Scientist: How does an antibody grip helices whose exposed hydrophobic side chains lie among many acidic ones? It must cover the greasy surface without stranding charges away from water.

The target is a Bacteroidota four helix bundle protein: MEKIEFIKQFKNRTKKLSVDIILMYNTLKKTEATKVIGYQIIKSATSTAANYRASCISRSKKEFYSKISITVEEADETVFWLEILRDSELASRKIIDPLLKEAEEIVKVVSKARKNTSFD

The starting Fv is: VH: QVQLVQSGAEVKKPGASVKVSCKAFGYTNDDNLVHWVRQAPGQGLEWVGWILVIINLTRYAQKFQGRVTMTRDTSISTAYMELSRLRSDDTAVYYCARRNRRGRYAMSSWGQGTMVTVSS VL: DIQMTQSPSSVSASVGDRVTIACQASQYIDDYLNWYQQRPGKAPQLLIYKASNLASGVPSRFSGSGSGTDFTLTINSLQPEDFATYYCQQYYSTPYTFGGGTKLEIK

This is the structural model for those sequences.
Amino acid sequence: MEKIEFIKQFKNRTKKLSVDIILMYNTLKKTEATKVIGYQIIKSATSTAANYRASCISRSKKEFYSKISITVEEADETVFWLEILRDSELASRKIIDPLLKEAEEIVKVVSKARKNTSFD
Amino acid sequence: QVQLVQSGAEVKKPGASVKVSCKAFGYTNDDNLVHWVRQAPGQGLEWVGWILVIINLTRYAQKFQGRVTMTRDTSISTAYMELSRLRSDDTAVYYCARRNRRGRYAMSSWGQGTMVTVSS
Amino acid sequence: DIQMTQSPSSVSASVGDRVTIACQASQYIDDYLNWYQQRPGKAPQLLIYKASNLASGVPSRFSGSGSGTDFTLTINSLQPEDFATYYCQQYYSTPYTFGGGTKLEIK
């Protein structure tokens, strides 16, 4: 897969996860707990997508490393909140597990991109 | 960079209760989950439960259900674990542990431990 | 509850040796497994998260592998500071159970 086509597809992938999380949140019973967790997870998921896009227009390896590092952190935060929803039983494993697997794959991809960045 | 400082050692009689504190120092505005783990003398680690600090949401291991209560006071960055109806086999070091930062680390910061001795 | 079985319970080794510690889950846990090191009189410290990822500041002589039910921690070229007790922990579902520990002693 060409690098440009991969980047286009991965931008769409992070956006799709954000949308899927919003749709999942809309299915939850609204309590103080689910509202607070929902705010946190939607923020981290959309921040993942936004920071990935920003990393793709970086002007230096140092700038890319900085922006992809934020992307890794926000993607990992999304994984954390999905784990909390699952383990608190505020959402079913059937609903959460596909989202959790996708979020974990996004973390893996962006972590590799950060690791492969050299500063010579 | 979060440092966790726990309350001092306690000696209790069977049937009493103990309340252990875990105060966070340093940059703490993003740590939302506090685990409690215990270790009997010469024995392995045992997970007691967690509290999600931001919303006072808890999960306990079944063996402690009904005897353990985890709470927090966000105004002083302190989490608490109270164990009631103490027995001699509750003698252990009780640790708190946190996920301090966004990242992949489940229990990346640990308190120094609080020895609780239950003896007649 | 998911039971975590570690083997061996203790091992004697010399500085420079290679040591492998096993951890087996009673059911499928994917790769949701952490490894901790506990030096005598100290709190545990995270070594490996999600089966194979080194925590920040952990020397590269440590490595983790496995998925499903069978996991290993490997220490290459053992150093004096590595004599400690090692615990695996699953976080697939609550309660987040630990293995029984493996005590690594100097020969």

Colleague: The structures and outcomes here are all predictions, with no measured affinities behind them. H: and L: mark the binder's heavy and light chains, and target residues have no prefix. Numbering is sequential along each chain. Each round builds on the best design so far, the template.

Scientist: What does H:L33S/L:S93W do?

Colleague: It ranks far lower, with no reliable bound arrangement. H:Leu33 rests against Phe80 and Ile84, while L:Ser93 only grazes Arg93. Serine may leave hydrophobic surface uncovered, or tryptophan may crowd the edge, but their effects can't be separated.

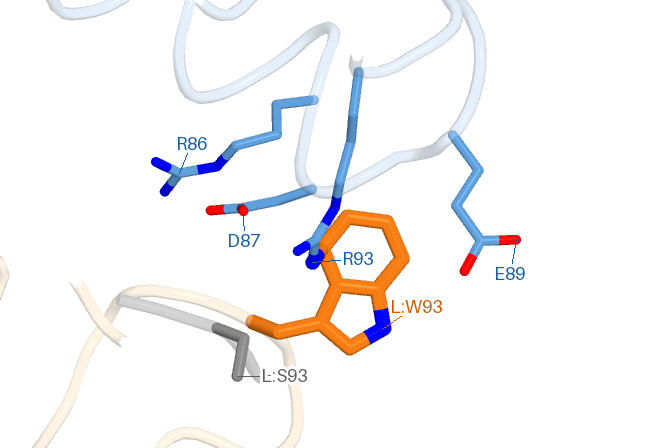
L:S93W near Arg86, Asp87 and Arg93, with the old side chain gray, the new orange and target residues blue. Here and below, any dashes link polar atoms that lie close in one sampled model; some don't hold up in repeat predictions, and the text doesn't count them.

Scientist: And H:L52H/H:R59K/H:R104S?

Colleague: Predicted binding is much weaker, and no convincing complex emerges. In the template, H:Leu52 meets Trp81, H:Arg59 bonds to Glu89 and Asp87's backbone, and H:Arg104's backbone bonds to Asp76. Disturbing any of these could be responsible.

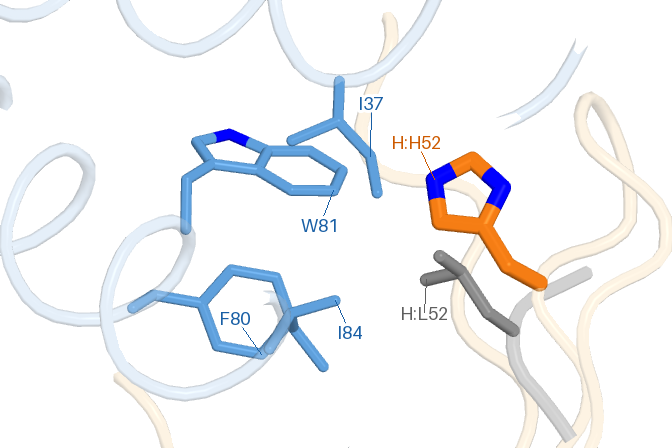
H:L52H beside Ile37, Phe80, Trp81 and Ile84.

Scientist: What about H:D31N?

Colleague: It ranks higher and becomes the template. The aspartate has no steady partner, whereas asparagine hydrogen-bonds to Gln40 and lies against Trp81. Shedding a negative charge probably eases the approach to this acidic face.

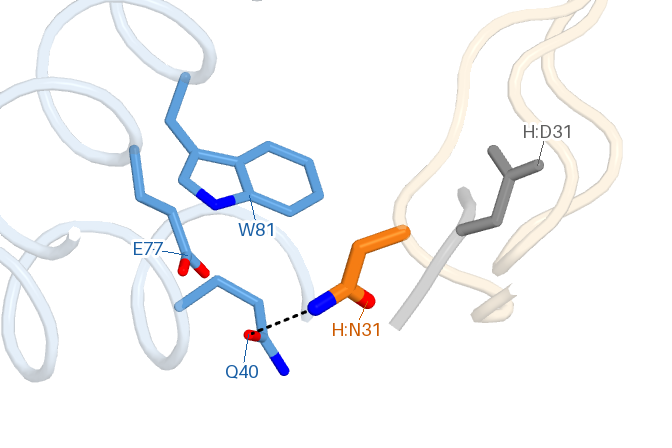
H:D31N with Gln40, Glu77 and Trp81.

Scientist: How does H:R101Y/H:Y105S/H:S108D fare?

Colleague: Predicted binding is stronger, so all three carry forward. H:Tyr101 trades arginine's salt bridge with Glu77 for packing against Glu77 and Phe80. H:Ser105 hydrogen-bonds to Glu83, which the old tyrosine merely brushes. Position H:108 makes no steady contact either way, while H:Arg102 gains salt bridges to Glu74 and Glu77. The loop seems to fit better, though no single mutation can take the credit.

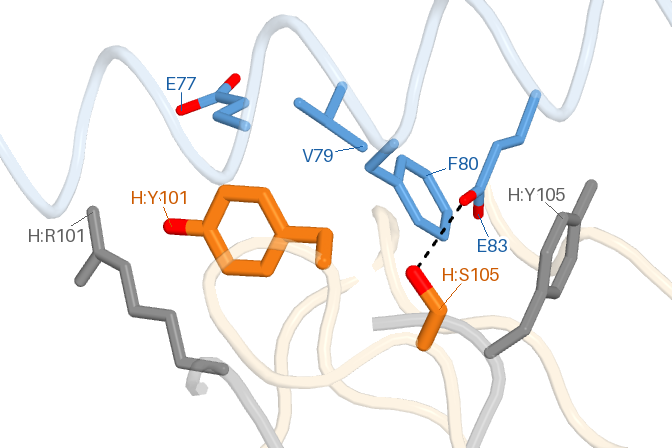
H:R101Y/H:Y105S near Glu77, Phe80 and Glu83, with the old binder overlaid on the new pose.

Scientist: What happens with L:Y91A?

Colleague: It ranks lower. The backbone hydrogen bond to Arg86 survives, but L:Tyr32 and L:Lys50 stop packing against Glu104, and H:Trp50 leaves Ile84. The ring may brace its neighbours.

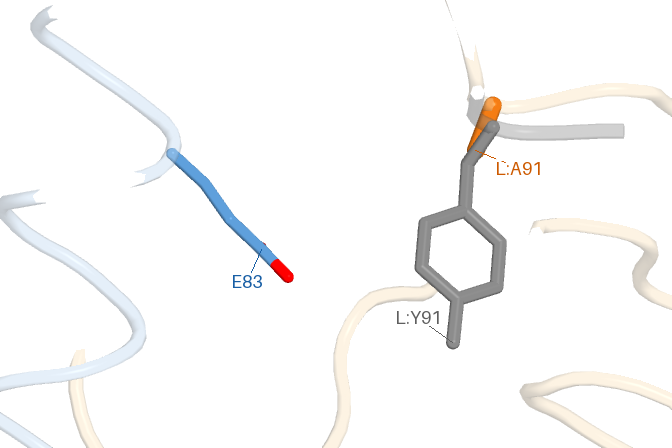
L:Y91A near Glu83.

Scientist: And H:L57I?

Colleague: That weakens predicted binding. Leucine skims Ile37, Ile84, Ser88 and Leu90; isoleucine settles against Ala33. H:Ile55 swaps Ile37 for Glu32, and Ile84 loses H:Trp50 but gains H:Leu52. Branching nearer the backbone may shift this hydrophobic cluster unfavorably.

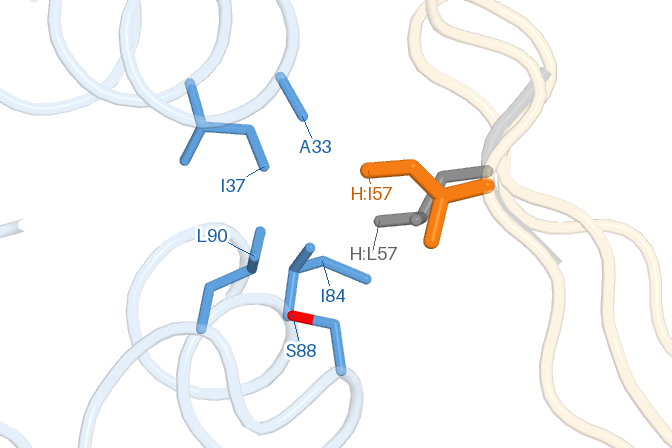
H:L57I among Ala33, Ile37, Ile84, Ser88 and Leu90.

Scientist: Where does H:I54F/H:R99V/L:K50H rank?

Colleague: Lower than the template. H:Phe54 keeps Val36 and adds Trp81, but H:Val99 loses arginine's Phe80 contact and Glu83 salt bridge. L:His50 touches Glu104 without lysine's charge pairing, and L:Asp31 pairs with Lys101 while nearing the like-charged Glu104. The electrostatic costs plausibly outweigh the gains.

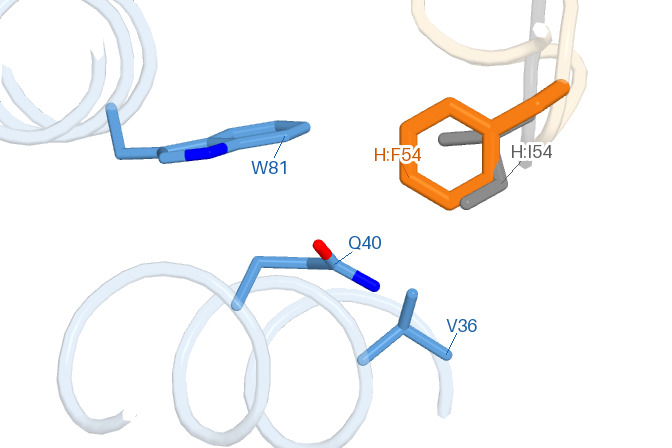
H:I54F beside Val36, Gln40 and Trp81.

Scientist: What about L:Y91A/L:Y96F?

Colleague: Binding is predicted to weaken. L:Phe96 still touches Asp87 but lacks the hydroxyl that bonds to it. L:Ala91 keeps its backbone bond to Arg86, yet the packing losses seen with L:Y91A alone recur, so that mutation may suffice to explain the drop.

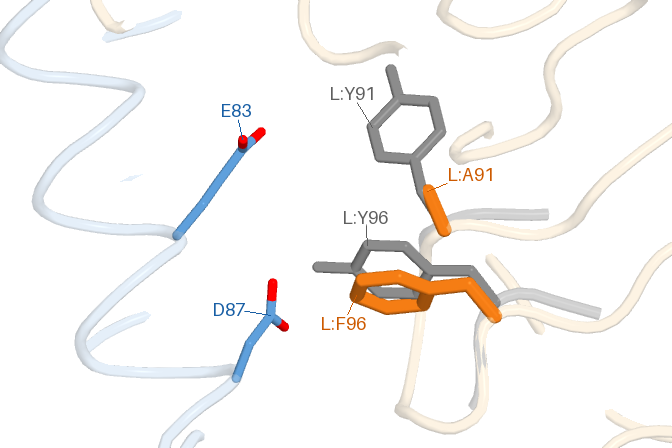
L:Y91A/L:Y96F with Glu83 and Asp87.

Scientist: And H:L33E/H:R59T/L:Y32Q?

Colleague: It ranks much lower and cannot be placed reliably on the target. Glutamate brings charge where leucine covers Phe80 and Ile84, threonine cannot replace arginine's salt bridge to Glu89, and the tyrosine bonding to Glu104 is gone. Each could contribute.

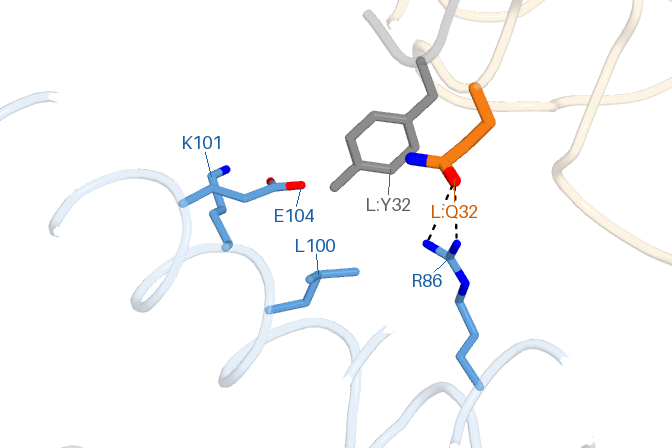
L:Y32Q near Arg86, Leu100, Lys101 and Glu104.

Scientist: What does H:R99V do alone?

Colleague: Predicted binding is weaker. Arginine lies against Phe80 and pairs with Glu83; valine holds neither, and H:Arg102 loses its Glu74 salt bridge. Both reach and charge appear useful here.

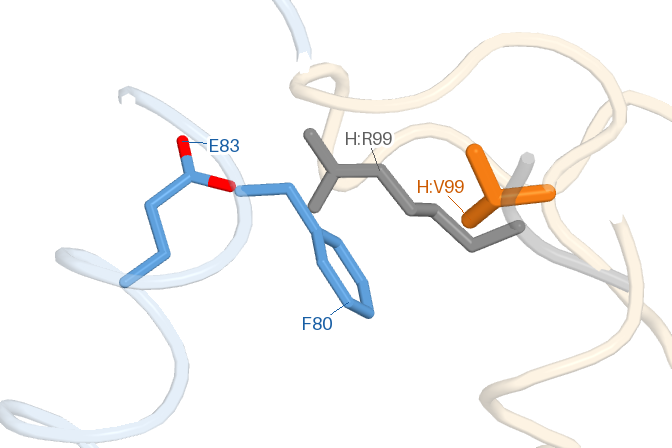
H:R99V beside Phe80 and Glu83.

Scientist: How about H:L33V/H:R102K/L:S52D?

Colleague: It ranks about level, so the template stays. H:Val33 keeps Phe80 but loses Ile84, H:Lys102 touches Glu73 without arginine's salt bridges, and position L:52 still has no steady partner. H:Tyr101's packing and H:Arg99's salt bridge also go. New hydrogen bonds from H:Asn31 to Gln40 and Glu77 may compensate, but the contacts don't fully explain the tie.

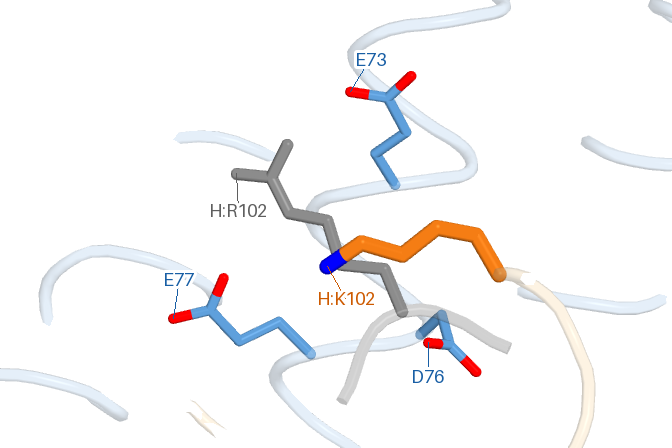
H:R102K near Glu73, Asp76 and Glu77, with the old binder overlaid on the new pose.

Scientist: And H:N100H/L:Y96F?

Colleague: This pair ranks higher and joins the template. Histidine, like asparagine, only grazes Phe80. L:Phe96 stays against Asp87 without the hydrogen bond, and H:Trp50 loses Ile84. These contacts don't account for the gain, and neither mutation appears alone.

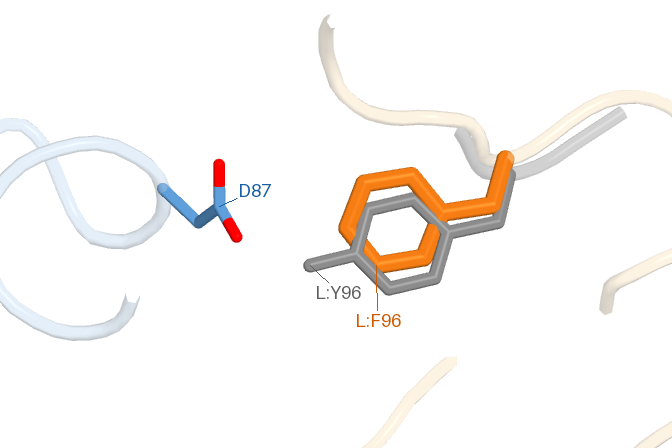
L:Y96F beside Asp87.

Scientist: What comes of H:I55L/H:R59P?

Colleague: Predicted binding is far weaker. H:Leu55 retains Ala33, Val36 and Ile37. H:Pro59 hardly reaches Asp87, giving up the Glu89 salt bridge and hydrogen bonds to the backbone of Asp87 and Ser88. H:Arg104's bridge to Asp76 also breaks. Proline looks the likelier cause, though it isn't isolated.

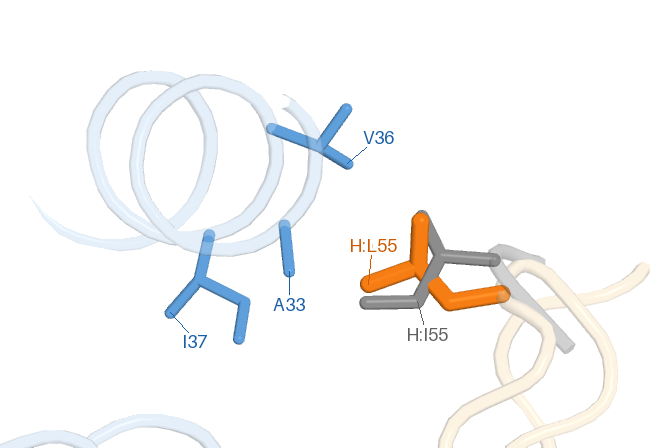
H:I55L with Ala33, Val36 and Ile37.

Scientist: And H:N31I/H:R102K/L:Y32W?

Colleague: It ranks far lower. H:Ile31 still meets Trp81, and H:Lys102 pairs with Glu74 and Glu77 but loses Glu73. L:Trp32 abandons tyrosine's bond to Glu104, lying against Glu83 and Leu100 instead. Since H:R102K also appears in the level round, suspicion falls more on the other mutations.

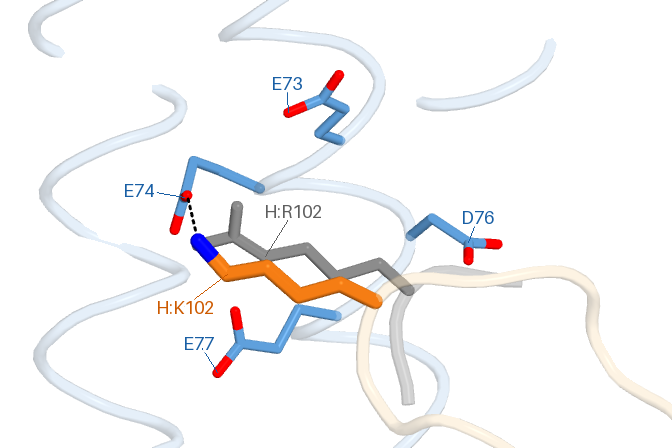
H:R102K among Glu73, Glu74, Asp76 and Glu77.

Scientist: Which design is best overall?

Colleague: The one carrying H:D31N/H:N100H/H:R101Y/H:Y105S/H:S108D/L:Y96F. It ranks far higher than the start, with a confidently predicted interface.

Its sequence is: VH: QVQLVQSGAEVKKPGASVKVSCKAFGYTNDNNLVHWVRQAPGQGLEWVGWILVIINLTRYAQKFQGRVTMTRDTSISTAYMELSRLRSDDTAVYYCARRHYRGRSAMDSWGQGTMVTVSS VL: DIQMTQSPSSVSASVGDRVTIACQASQYIDDYLNWYQQRPGKAPQLLIYKASNLASGVPSRFSGSGSGTDFTLTINSLQPEDFATYYCQQYYSTPFTFGGGTKLEIK

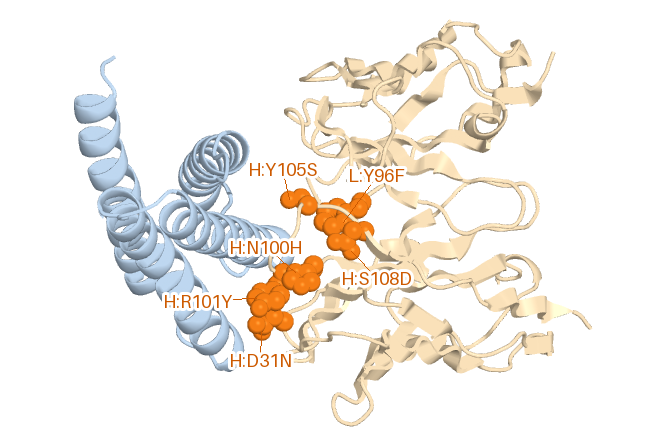
The whole final complex, target pale blue and binder pale orange, with side chains that differ from the start as orange spheres.

Scientist: So what does this target want?

Colleague: The predictions favor a hydrophobic centre, with H:Leu33 and H:Leu52 covering the Phe80, Trp81 and Ile84 patch, H:Tyr101 against Phe80, and H:Ile55 on Ala33, Val36 and Ile37.

Around it, they favor long, positive side chains facing acids: H:Arg59 at Glu89, H:Arg99 at Glu83, H:Arg102 at Glu73, Glu74 and Glu77, and L:Lys50 at Glu104. Neutral polar residues complete the fit, with H:Asn31 beside Trp81, H:Ser105 bonding to Glu83 and L:Tyr32 to Glu104.

Single mutations argue against aspartate at H:31, isoleucine at H:57, valine at H:99 and alanine at L:91. Combined mutations warn, less certainly, against polar residues at H:33 or H:52 and against replacing H:Arg59 or L:Tyr32.